Target, the bacterial transcriptional regulator MraZ: MLKLGFLGTFEHSLDEKGRVSIPSKYKKSIEQTTLDPEFRNIIVLVKSKEKCIEVIPAEEWARMMDEYSKNLKLDDSGEDLKYVNIKLSDASDQRIDKSGRILIPPKLRDYAGISKKAVFVGGGNRFYIWDEAEYEKYYRK

Starting binder, a nanobody: QVQLVESGGGLVQAGGSLRLSCAASGSISSIKAMGWYRQAPGKQRELVAAIWLALIIIYADSVKGRFTLSRDNAKNTVYLQMNSLKPEDTAVYYCNVFDGGDYWGQGTQVTVSS

This is the structural model for those sequences.
């Protein structure tokens, strides 16, 4: 069955503290697909392979971590540990505030080159935050 | 060099409660997760509860609603409140800290008699 996900492209400006509004359609999608109220207003920001930020709703993140915990070797070796370390490198969970905004931490802003304007790009069960200029470079004409 | 100090295990009747404590100290500059795993005889070690990052707490399905994980950030200590204990909760409980590598406590026995 097709689940409602993150679709479309949106632009929002960051404030001086690095906060940015989540597109209302994305916030609605999180509310509609989150079963546990404890996760409804939490997202996880991680580095993407591209010069952008991957954003995963907290309930999906929790499901992913539960799966890895069940399959993870507990002897601190192998590719499973490396994958977890990469995904958690400078990862940050953030609460969506009452105004629908999140903080993008400085380390993640520096990684993605985000300064004044961010482009939100839907990716199905997650979305991505790009700096406007970096987004244009990636899709260069 | 992370040091883990566990406490709180023991023997309890079914329906009873226990509280586990684990304090982390040493070189803990970037803890990513803290929590508890357990291992019953003849079974693989399994997640019980962990707090990931700052806000996300994950519970095994079998303990949801009965166990509560909490964290004192100032002390780098996690607590596992275990209520409504069942014989199937009998296991060795291990504190775990993840900061790019895994650190494990020595384990504490929890035994729930029927």
């Amino acid at each position: 069955m097709l689940k409602l996900g993150f679709l479309g492209t949106f632009e929002h400006s960051l404030d001086e503290k690095g906060r940015v509004s989540i597109p209302s359609k994305y916030k609605k999608s999180i509310e509609q697909t989150t079963l546990d109220p404890e996760f409804r207003n939490i997202i996880v920001l991680v580095k993407s392979k591209e010069k952008c930020i991957e954003v995963i709703p907290a309930e999906e993140w929790a499901r992913m971590m539960d799966e890895y915990s069940k399959n993870l070797k507990l002897d601190d070796s192998g590719e499973d540990l490396k994958y977890v370390n990469i995904k958690l490198s400078d990862a940050s969970d953030q609460r969506i505030d009452k105004s629908g905004r999140i903080l993008i931490p400085p380390k993640l802003r520096d990684y993605a080159g985000i300064s004044k304007k961010a482009v939100f790009v839907g990716g199905g069960n997650r979305f991505y935050i790009w700096d406007e200029a970096e987004y244009e470079k990636y899709y260069r004409k | 060099q992370v040091q883990l100090v566990e406490s709180g295990g023991g023997l309890v009747q079914a329906g009873g409660s226990l509280r586990l404590s684990c304090a982390a100290s040493g070189s803990i500059s970037s803890i990513k997760a803290m929590g508890w795993y357990r291992q019953a005889p003849g079974k693989q070690r399994e997640l019980v509860a962990a707090i990931w990052l700052a806000l996300i707490i994950i519970y095994a399905d079998s303990v949801k609603g009965r166990f509560t994980l909490s964290r004192d950030n100032a002390k780098n200590t996690v607590y596992l409140q275990m209520n409504s204990l069942k014989p199937e909760d009998t296991a060795v409980y291990y504190c775990n800290v993840f900061d790019g590598g895994d650190y494990w406590g020595q384990g504490t026995q929890v035994t729930v008699s029927s």

The binder's CDR2 loop hydrogen-bonds to the target's strand residue Asp93 and packs against a hydrophobic patch including Ile42, Val44, Trp61 and Met65. CDR1 and CDR3 meet the helix carrying target Asn85 and Leu88. Numbering is sequential along each chain, not by an antibody scheme.

All structures and binding effects here are computed, not measured. A script picks the substitutions, each design builds on the best so far, and only improvements are kept.

## Design 1: I58D/G100Y

Q: Binder Ile58 (CDR2) packs against target Ala62 and Met65, and the backbone of Gly100 (CDR3) hydrogen-bonds to target Asn85. Is I58D/G100Y a predicted improvement or regression?

A: A large regression, with no reliable placement on the target. Charge against a nonpolar surface or bulk in place of glycine could each be responsible.

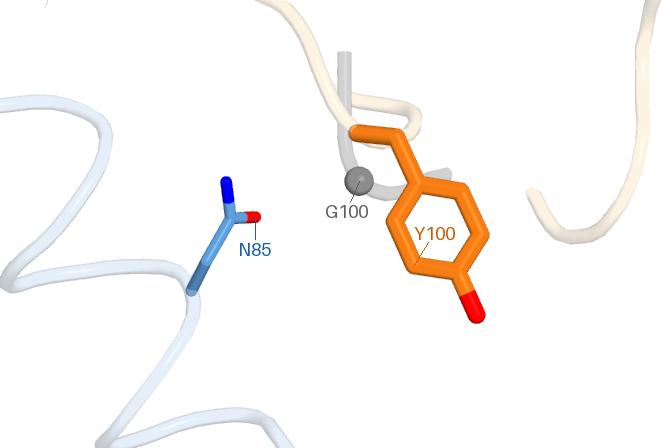
G100Y near target Asn85, with the old side chain gray, the new one orange and target residues blue. Only one of the repeated predictions is pictured each time, with dashes for its possible hydrogen bonds; the text follows the consensus of the predictions, so the two can differ.

## Design 2: L55V

Q: Binder Leu55 (CDR2) contacts target Ile42, Asp93 and Gln94, and its backbone bonds to Asp93. Does L55V raise, lower or preserve predicted binding?

A: It lowers it sharply, leaving the binding mode uncertain. Valine is shorter and branches near the backbone, so it may not reach the same surface.

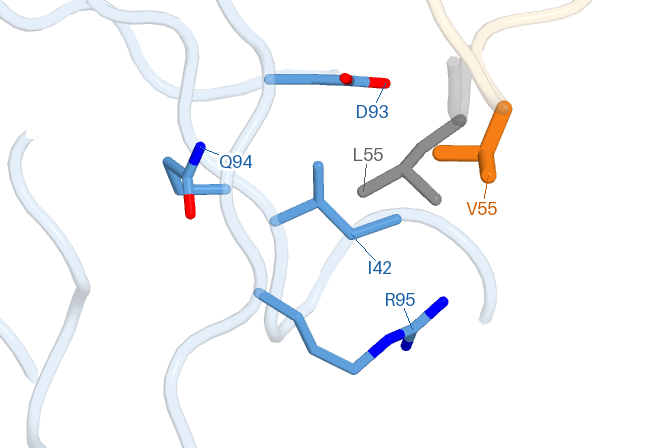
L55V with target Ile42, Asp93, Gln94 and Arg95.

## Design 3: L53A

Q: Binder Leu53 (CDR2) nestles among target Val44, Trp61, Ala91, Ser92 and Asp93. What is the net effect of L53A on predicted binding?

A: A large loss, with no dependable complex. A lone methyl group probably leaves this pocket underfilled.

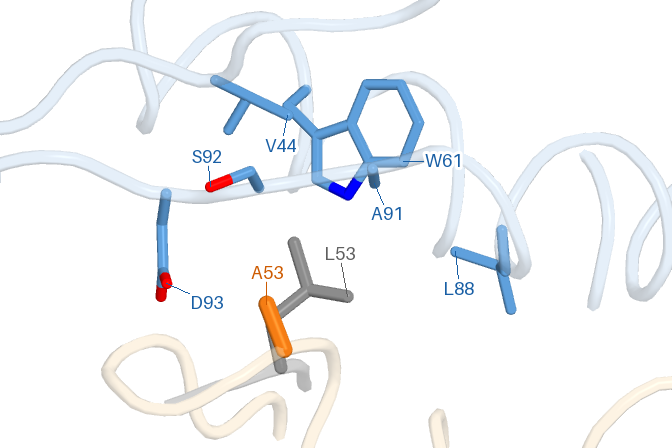
L53A with target Val44, Trp61 and Ala91 to Asp93.

## Design 4: L53F/F98S

Q: Binder Leu53 fills that pocket, while Phe98 (CDR3) rests on target Leu81, Val84 and Leu88. What prediction would you anticipate for L53F/F98S?

A: Essentially no change. Phe53 keeps all of leucine's partners, Ser98 makes no lasting contact, and binder Ile56 leaves target Trp61. The pocket seems to accept a nonpolar ring, though a gain at one position could mask a loss at the other.

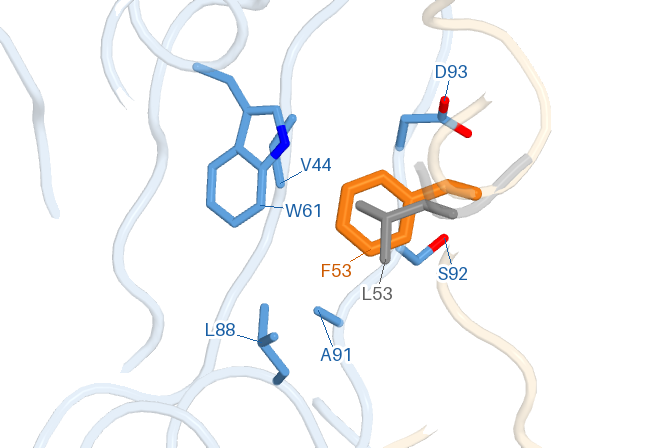
L53F with target Val44, Trp61 and Ala91 to Asp93.

## Design 5: L53Y/A54V

Q: Beside binder Leu53 in its pocket, Ala54 bonds to target Asp93 through its backbone. Is L53Y/A54V bad news for predicted binding?

A: Yes. Val54 keeps the bond, but Tyr53 loses target Val44 and Ser92 and hydrogen-bonds to the backbone of target Leu88. Its hydroxyl may draw the ring out of the pocket, though valine could also contribute.

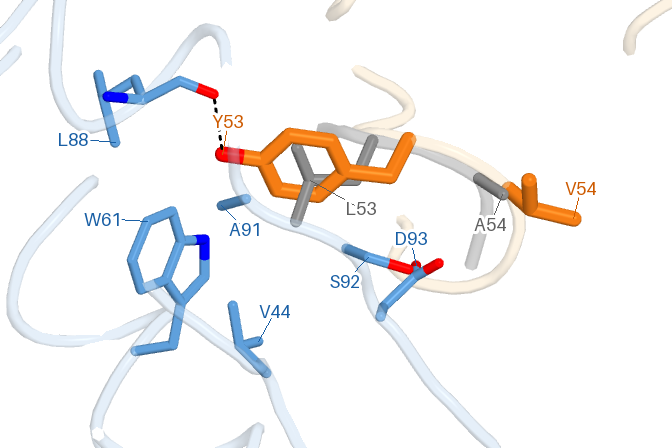
L53Y/A54V with target Val44, Trp61, Leu88 and Asp93.

## Design 6: L53I/A54L

Q: Again binder Leu53 starts against target Val44 and Trp61, and Ala54 against Asp93. Is L53I/A54L predicted to improve on the best design so far or fall behind?

A: It falls far behind, with no convincing pose. Isoleucine matches leucine in size, so its branching may be at fault, or else the added bulk at 54.

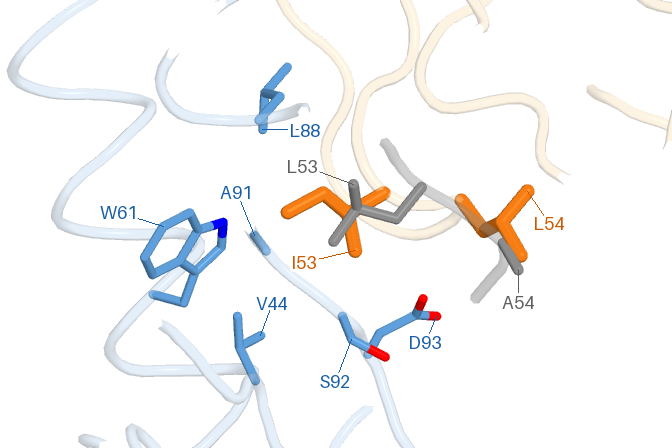
L53I/A54L with target Val44, Trp61 and Asp93.

## Design 7: L55K/F98A

Q: Binder Leu55 lies on target Ile42, Asp93 and Gln94, and Phe98 on Leu81, Val84 and Leu88. Does L55K/F98A raise, lower or preserve modelled binding?

A: It lowers it greatly, and the binder cannot be placed with confidence. Lysine may suit Ile42 poorly, but the loss of the ring at 98 confounds that reading.

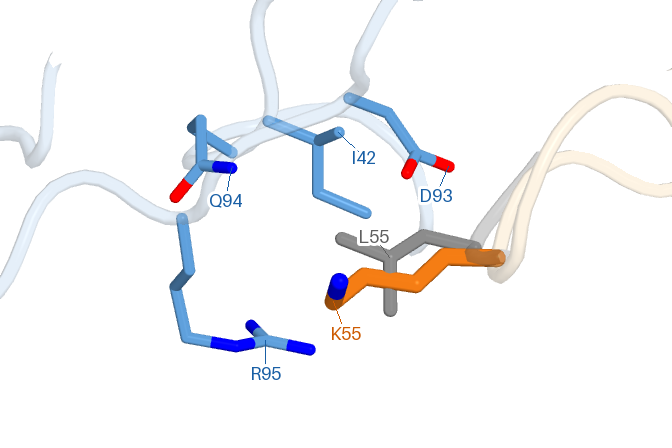
L55K with target Ile42, Asp93, Gln94 and Arg95.

## Design 8: W52F

Q: Binder Trp52 (CDR2) leans on target Met65 and Leu88. What net effect is predicted for W52F?

A: No real effect. Phe52 touches target Trp61 and Leu88, while CDR3 trades its hydrogen bond to Asn85 for extra packing. A smaller aromatic ring apparently suffices.

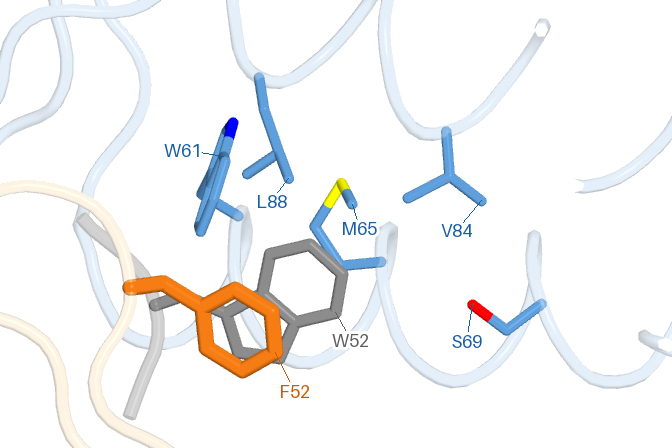
W52F with target Trp61, Met65 and Leu88.

## Design 9: A54P

Q: Binder Ala54 makes a backbone hydrogen bond to target Asp93. What would you expect the model to give for A54P?

A: A decline. Pro54 only grazes Asp93, the binder shifts, and CDR3 loses its contact with target Leu81 and its bond to Asn85. Proline lacks a backbone NH to donate, which likely explains the slip.

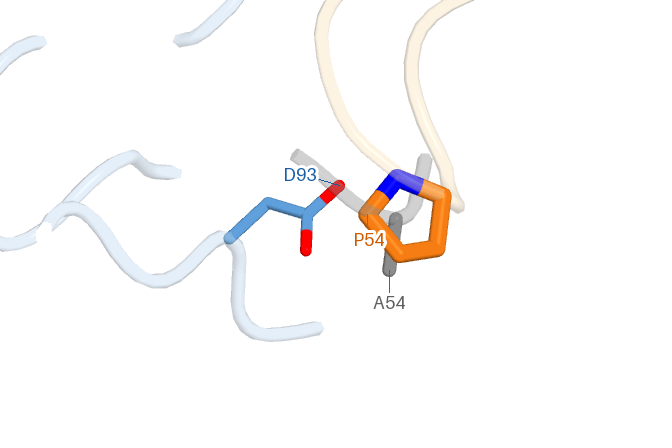
A54P with target Asp93.

## Design 10: L53H/I58F

Q: Binder Leu53 occupies the target's Val44 and Trp61 pocket, and Ile58 covers Ala62 and Met65. Is L53H/I58F bad news for computed binding?

A: Yes, very, and no trustworthy pose emerges. Histidine may be too polar for the pocket, or phenylalanine too large against the helix.

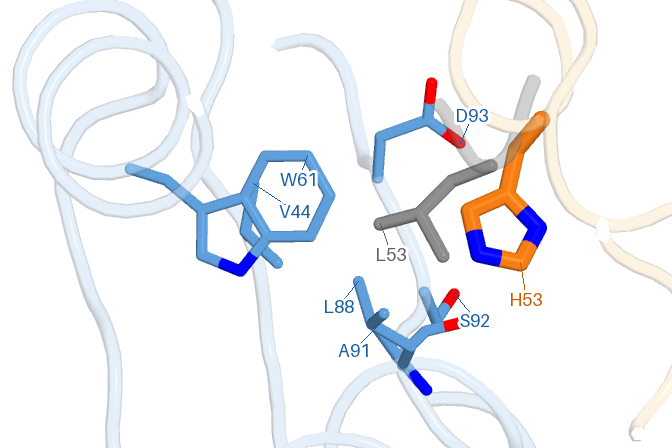
L53H with target Val44, Trp61 and Ala91 to Asp93.

## Design 11: L53S/I58V

Q: The same binder residues change, Leu53 by target Trp61 and Ile58 by Met65. Is L53S/I58V a predicted step forward or back?

A: A long step back, with no settled placement. Small, polar serine probably leaves the pocket empty, as inferred for alanine, though valine's share is unknown.

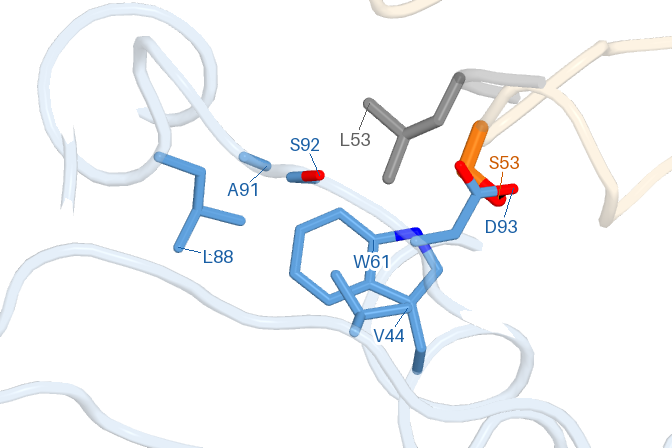
L53S with target Val44, Trp61 and Ala91 to Asp93.

## Design 12: I58T/D102F

Q: Binder Ile58 touches target Ala62 and Met65, while Asp102 (CDR3) has no consistent partner. Does I58T/D102F raise, lower or preserve predicted binding?

A: It raises it, and both substitutions are kept. Thr58 retains only Ala62, Phe102 packs on target Leu81 and Val84, and binder Lys32 (CDR1) gains a hydrogen bond to the backbone of target Ala91. New hydrophobic packing plausibly helps, but neither substitution is tested alone.

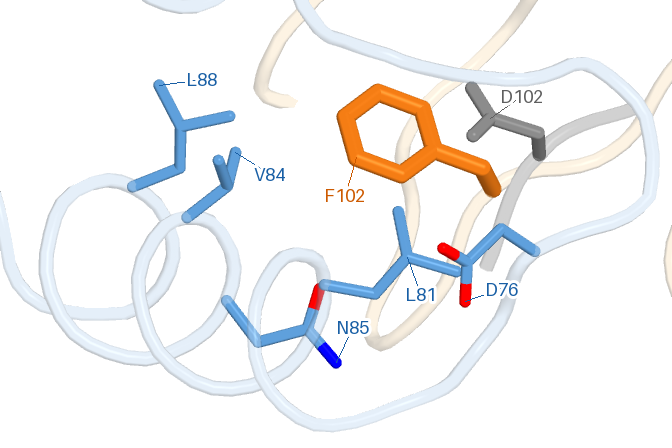
D102F with target Leu81, Val84, Asn85 and Leu88.

## Design 13: I56K/F102L

Q: Binder Ile56 (CDR2) meets target Phe39, Ala58 and Trp61, and Phe102 meets Leu81 and Val84. What is the predicted net effect of I56K/F102L?

A: A heavy loss, without a credible pose. Lysine would put charge in a hydrophobic patch, although removing the ring at 102 may also matter.

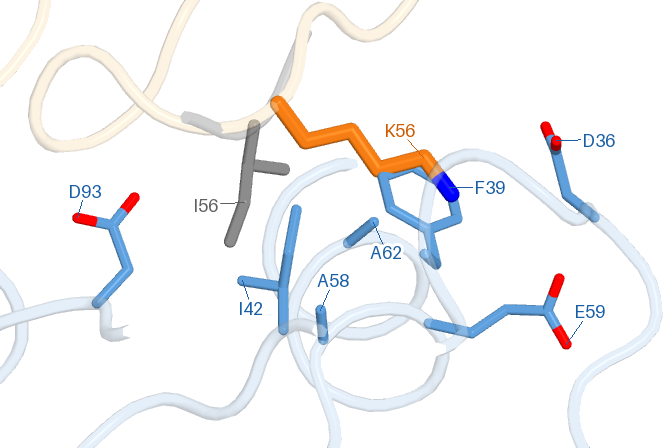
I56K, laid onto the earlier design's pose, with target Phe39, Ile42, Ala58 and Asp93.

## Design 14: A54E/G101R

Q: Binder Ala54 bonds to target Asp93, and Gly101 (CDR3) just brushes target Asn85. What prediction would you anticipate for A54E/G101R?

A: An improvement, so both carry forward. Glu54 preserves the backbone bond, and Arg101 finds no stable partner. Binder Phe102 moves from target Val84 to Tyr68, Phe98 reaches target Ser89, and framework Arg45 meets target Lys73. The new side chains' own contacts do not explain the gain, which may be indirect.

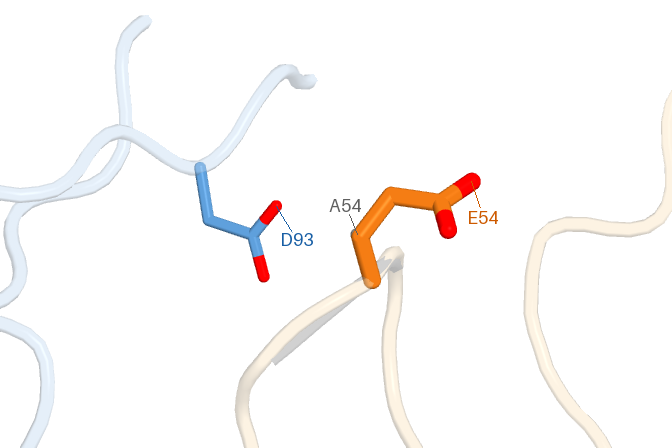
A54E with target Asp93.

## Design 15: F98L

Q: Binder Phe98 now packs against target Asn85, Leu88 and Ser89. Is F98L bad news for predicted binding?

A: Yes. Leu98 hardly reaches Leu88, and binder Lys32 loses its bond to target Ala91. The ring seems useful in this setting, although serine was tolerated earlier alongside L53F.

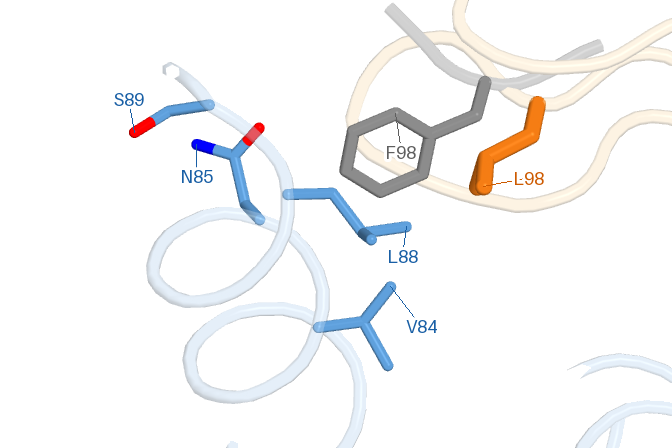
F98L with target Val84, Asn85, Leu88 and Ser89.

## Design 16: I56F

Q: Binder Ile56 sits among target Phe39, Ile42, Ala58 and Trp61. Is I56F a predicted improvement or regression?

A: A large regression. Phe56 adds target Val44 and Asp93 to its partners, but binder Lys32 loses Leu88, Ser89 and its bond to Ala91. The larger ring may lever CDR1 away, so more local contact need not mean a better interface.

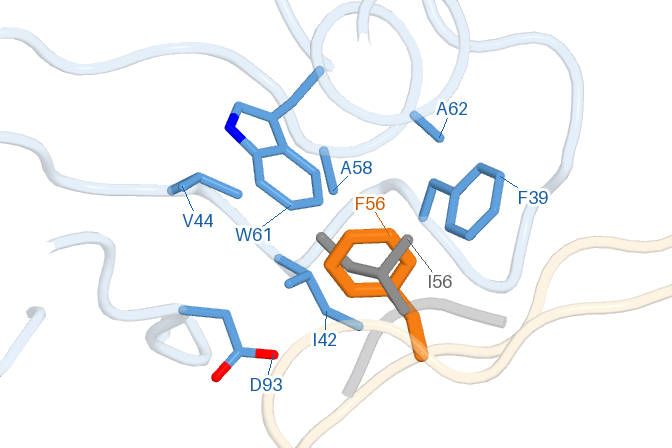
I56F with target Phe39, Ile42, Val44, Ala58 and Trp61.

## Design 17: F102H

Q: Binder Phe102 now rests on target Tyr68 and Leu72. Does F102H raise, lower or preserve expected binding?

A: It raises it, and the substitution stays. His102 keeps both partners and adds a hydrogen bond to Tyr68, though binder Arg45 leaves target Lys73. A ring that can both pack and hydrogen-bond probably suits the tyrosine better.

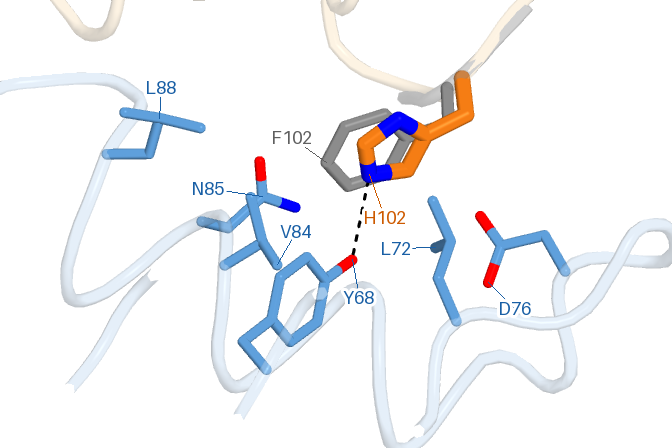
F102H with target Tyr68 and Leu72.

## Design 18: L53Y

Q: Binder Leu53 contacts target Val44, Trp61, Ala91 and Asp93. What is the net predicted effect of L53Y alone?

A: A loss. Tyr53 again gives up Val44 and bonds to the backbone of target Leu88, while binder Lys32 loses its bond to Ala91. Since phenylalanine kept Val44 in Design 4, the hydroxyl is the likely cause.

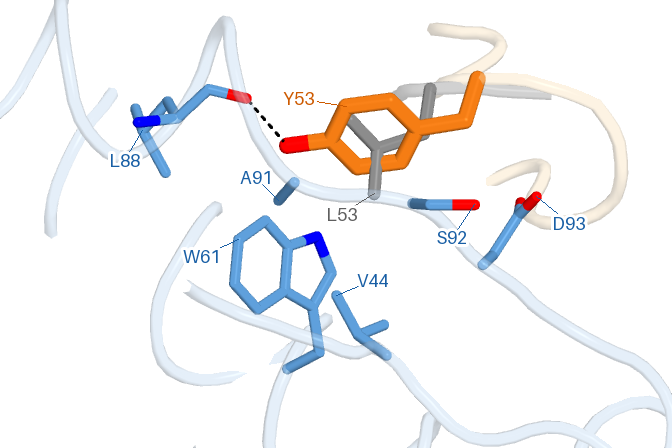
L53Y with target Val44, Trp61, Leu88, Ala91 and Asp93.

## What the target wants

The best overall is Design 17, carrying A54E/I58T/G101R/D102H. It has a confidently modelled interface and is predicted to bind far better than the start.

Final sequence: QVQLVESGGGLVQAGGSLRLSCAASGSISSIKAMGWYRQAPGKQRELVAAIWLELIITYADSVKGRFTLSRDNAKNTVYLQMNSLKPEDTAVYYCNVFDGRHYWGQGTQVTVSS

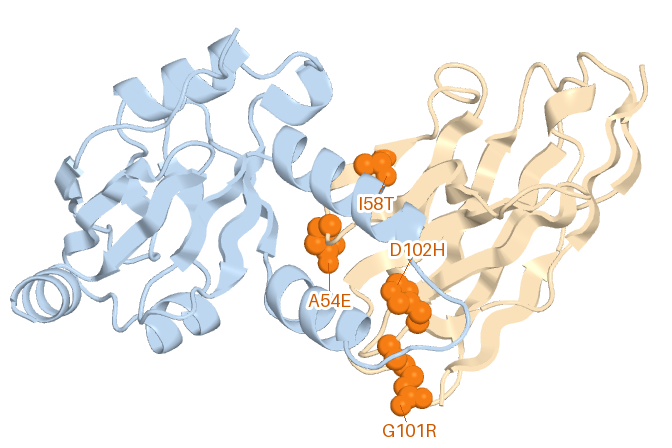
The final complex, with the target pale blue, the binder pale orange and side chains that differ from the start as orange spheres.

The predictions favor a CDR2 whose backbone at 54 to 56 bonds to target Asp93, with nonpolar side chains of well-matched size. That means leucine (perhaps phenylalanine) at 53 against target Val44 and Trp61, leucine at 55 against Ile42, and isoleucine at 56 against Phe39 and Ala58. Position 52 accepts tryptophan or phenylalanine, 54 accepts glutamate, and 58 accepts threonine.

Beyond CDR2, they favor binder Lys32 bonded to target Ala91, phenylalanine at 98 against Leu88, and histidine at 102 against Tyr68 and Leu72. Framework Tyr37, Arg45, Leu47 and Trp104 add packing on target Ser69, Leu72 and Leu74.

They disfavor alanine or tyrosine at 53, proline at 54, valine at 55, phenylalanine at 56 and leucine at 98. Polar residues at 53 and charges at 55, 56 or 58 also look risky, though that evidence comes largely from paired substitutions.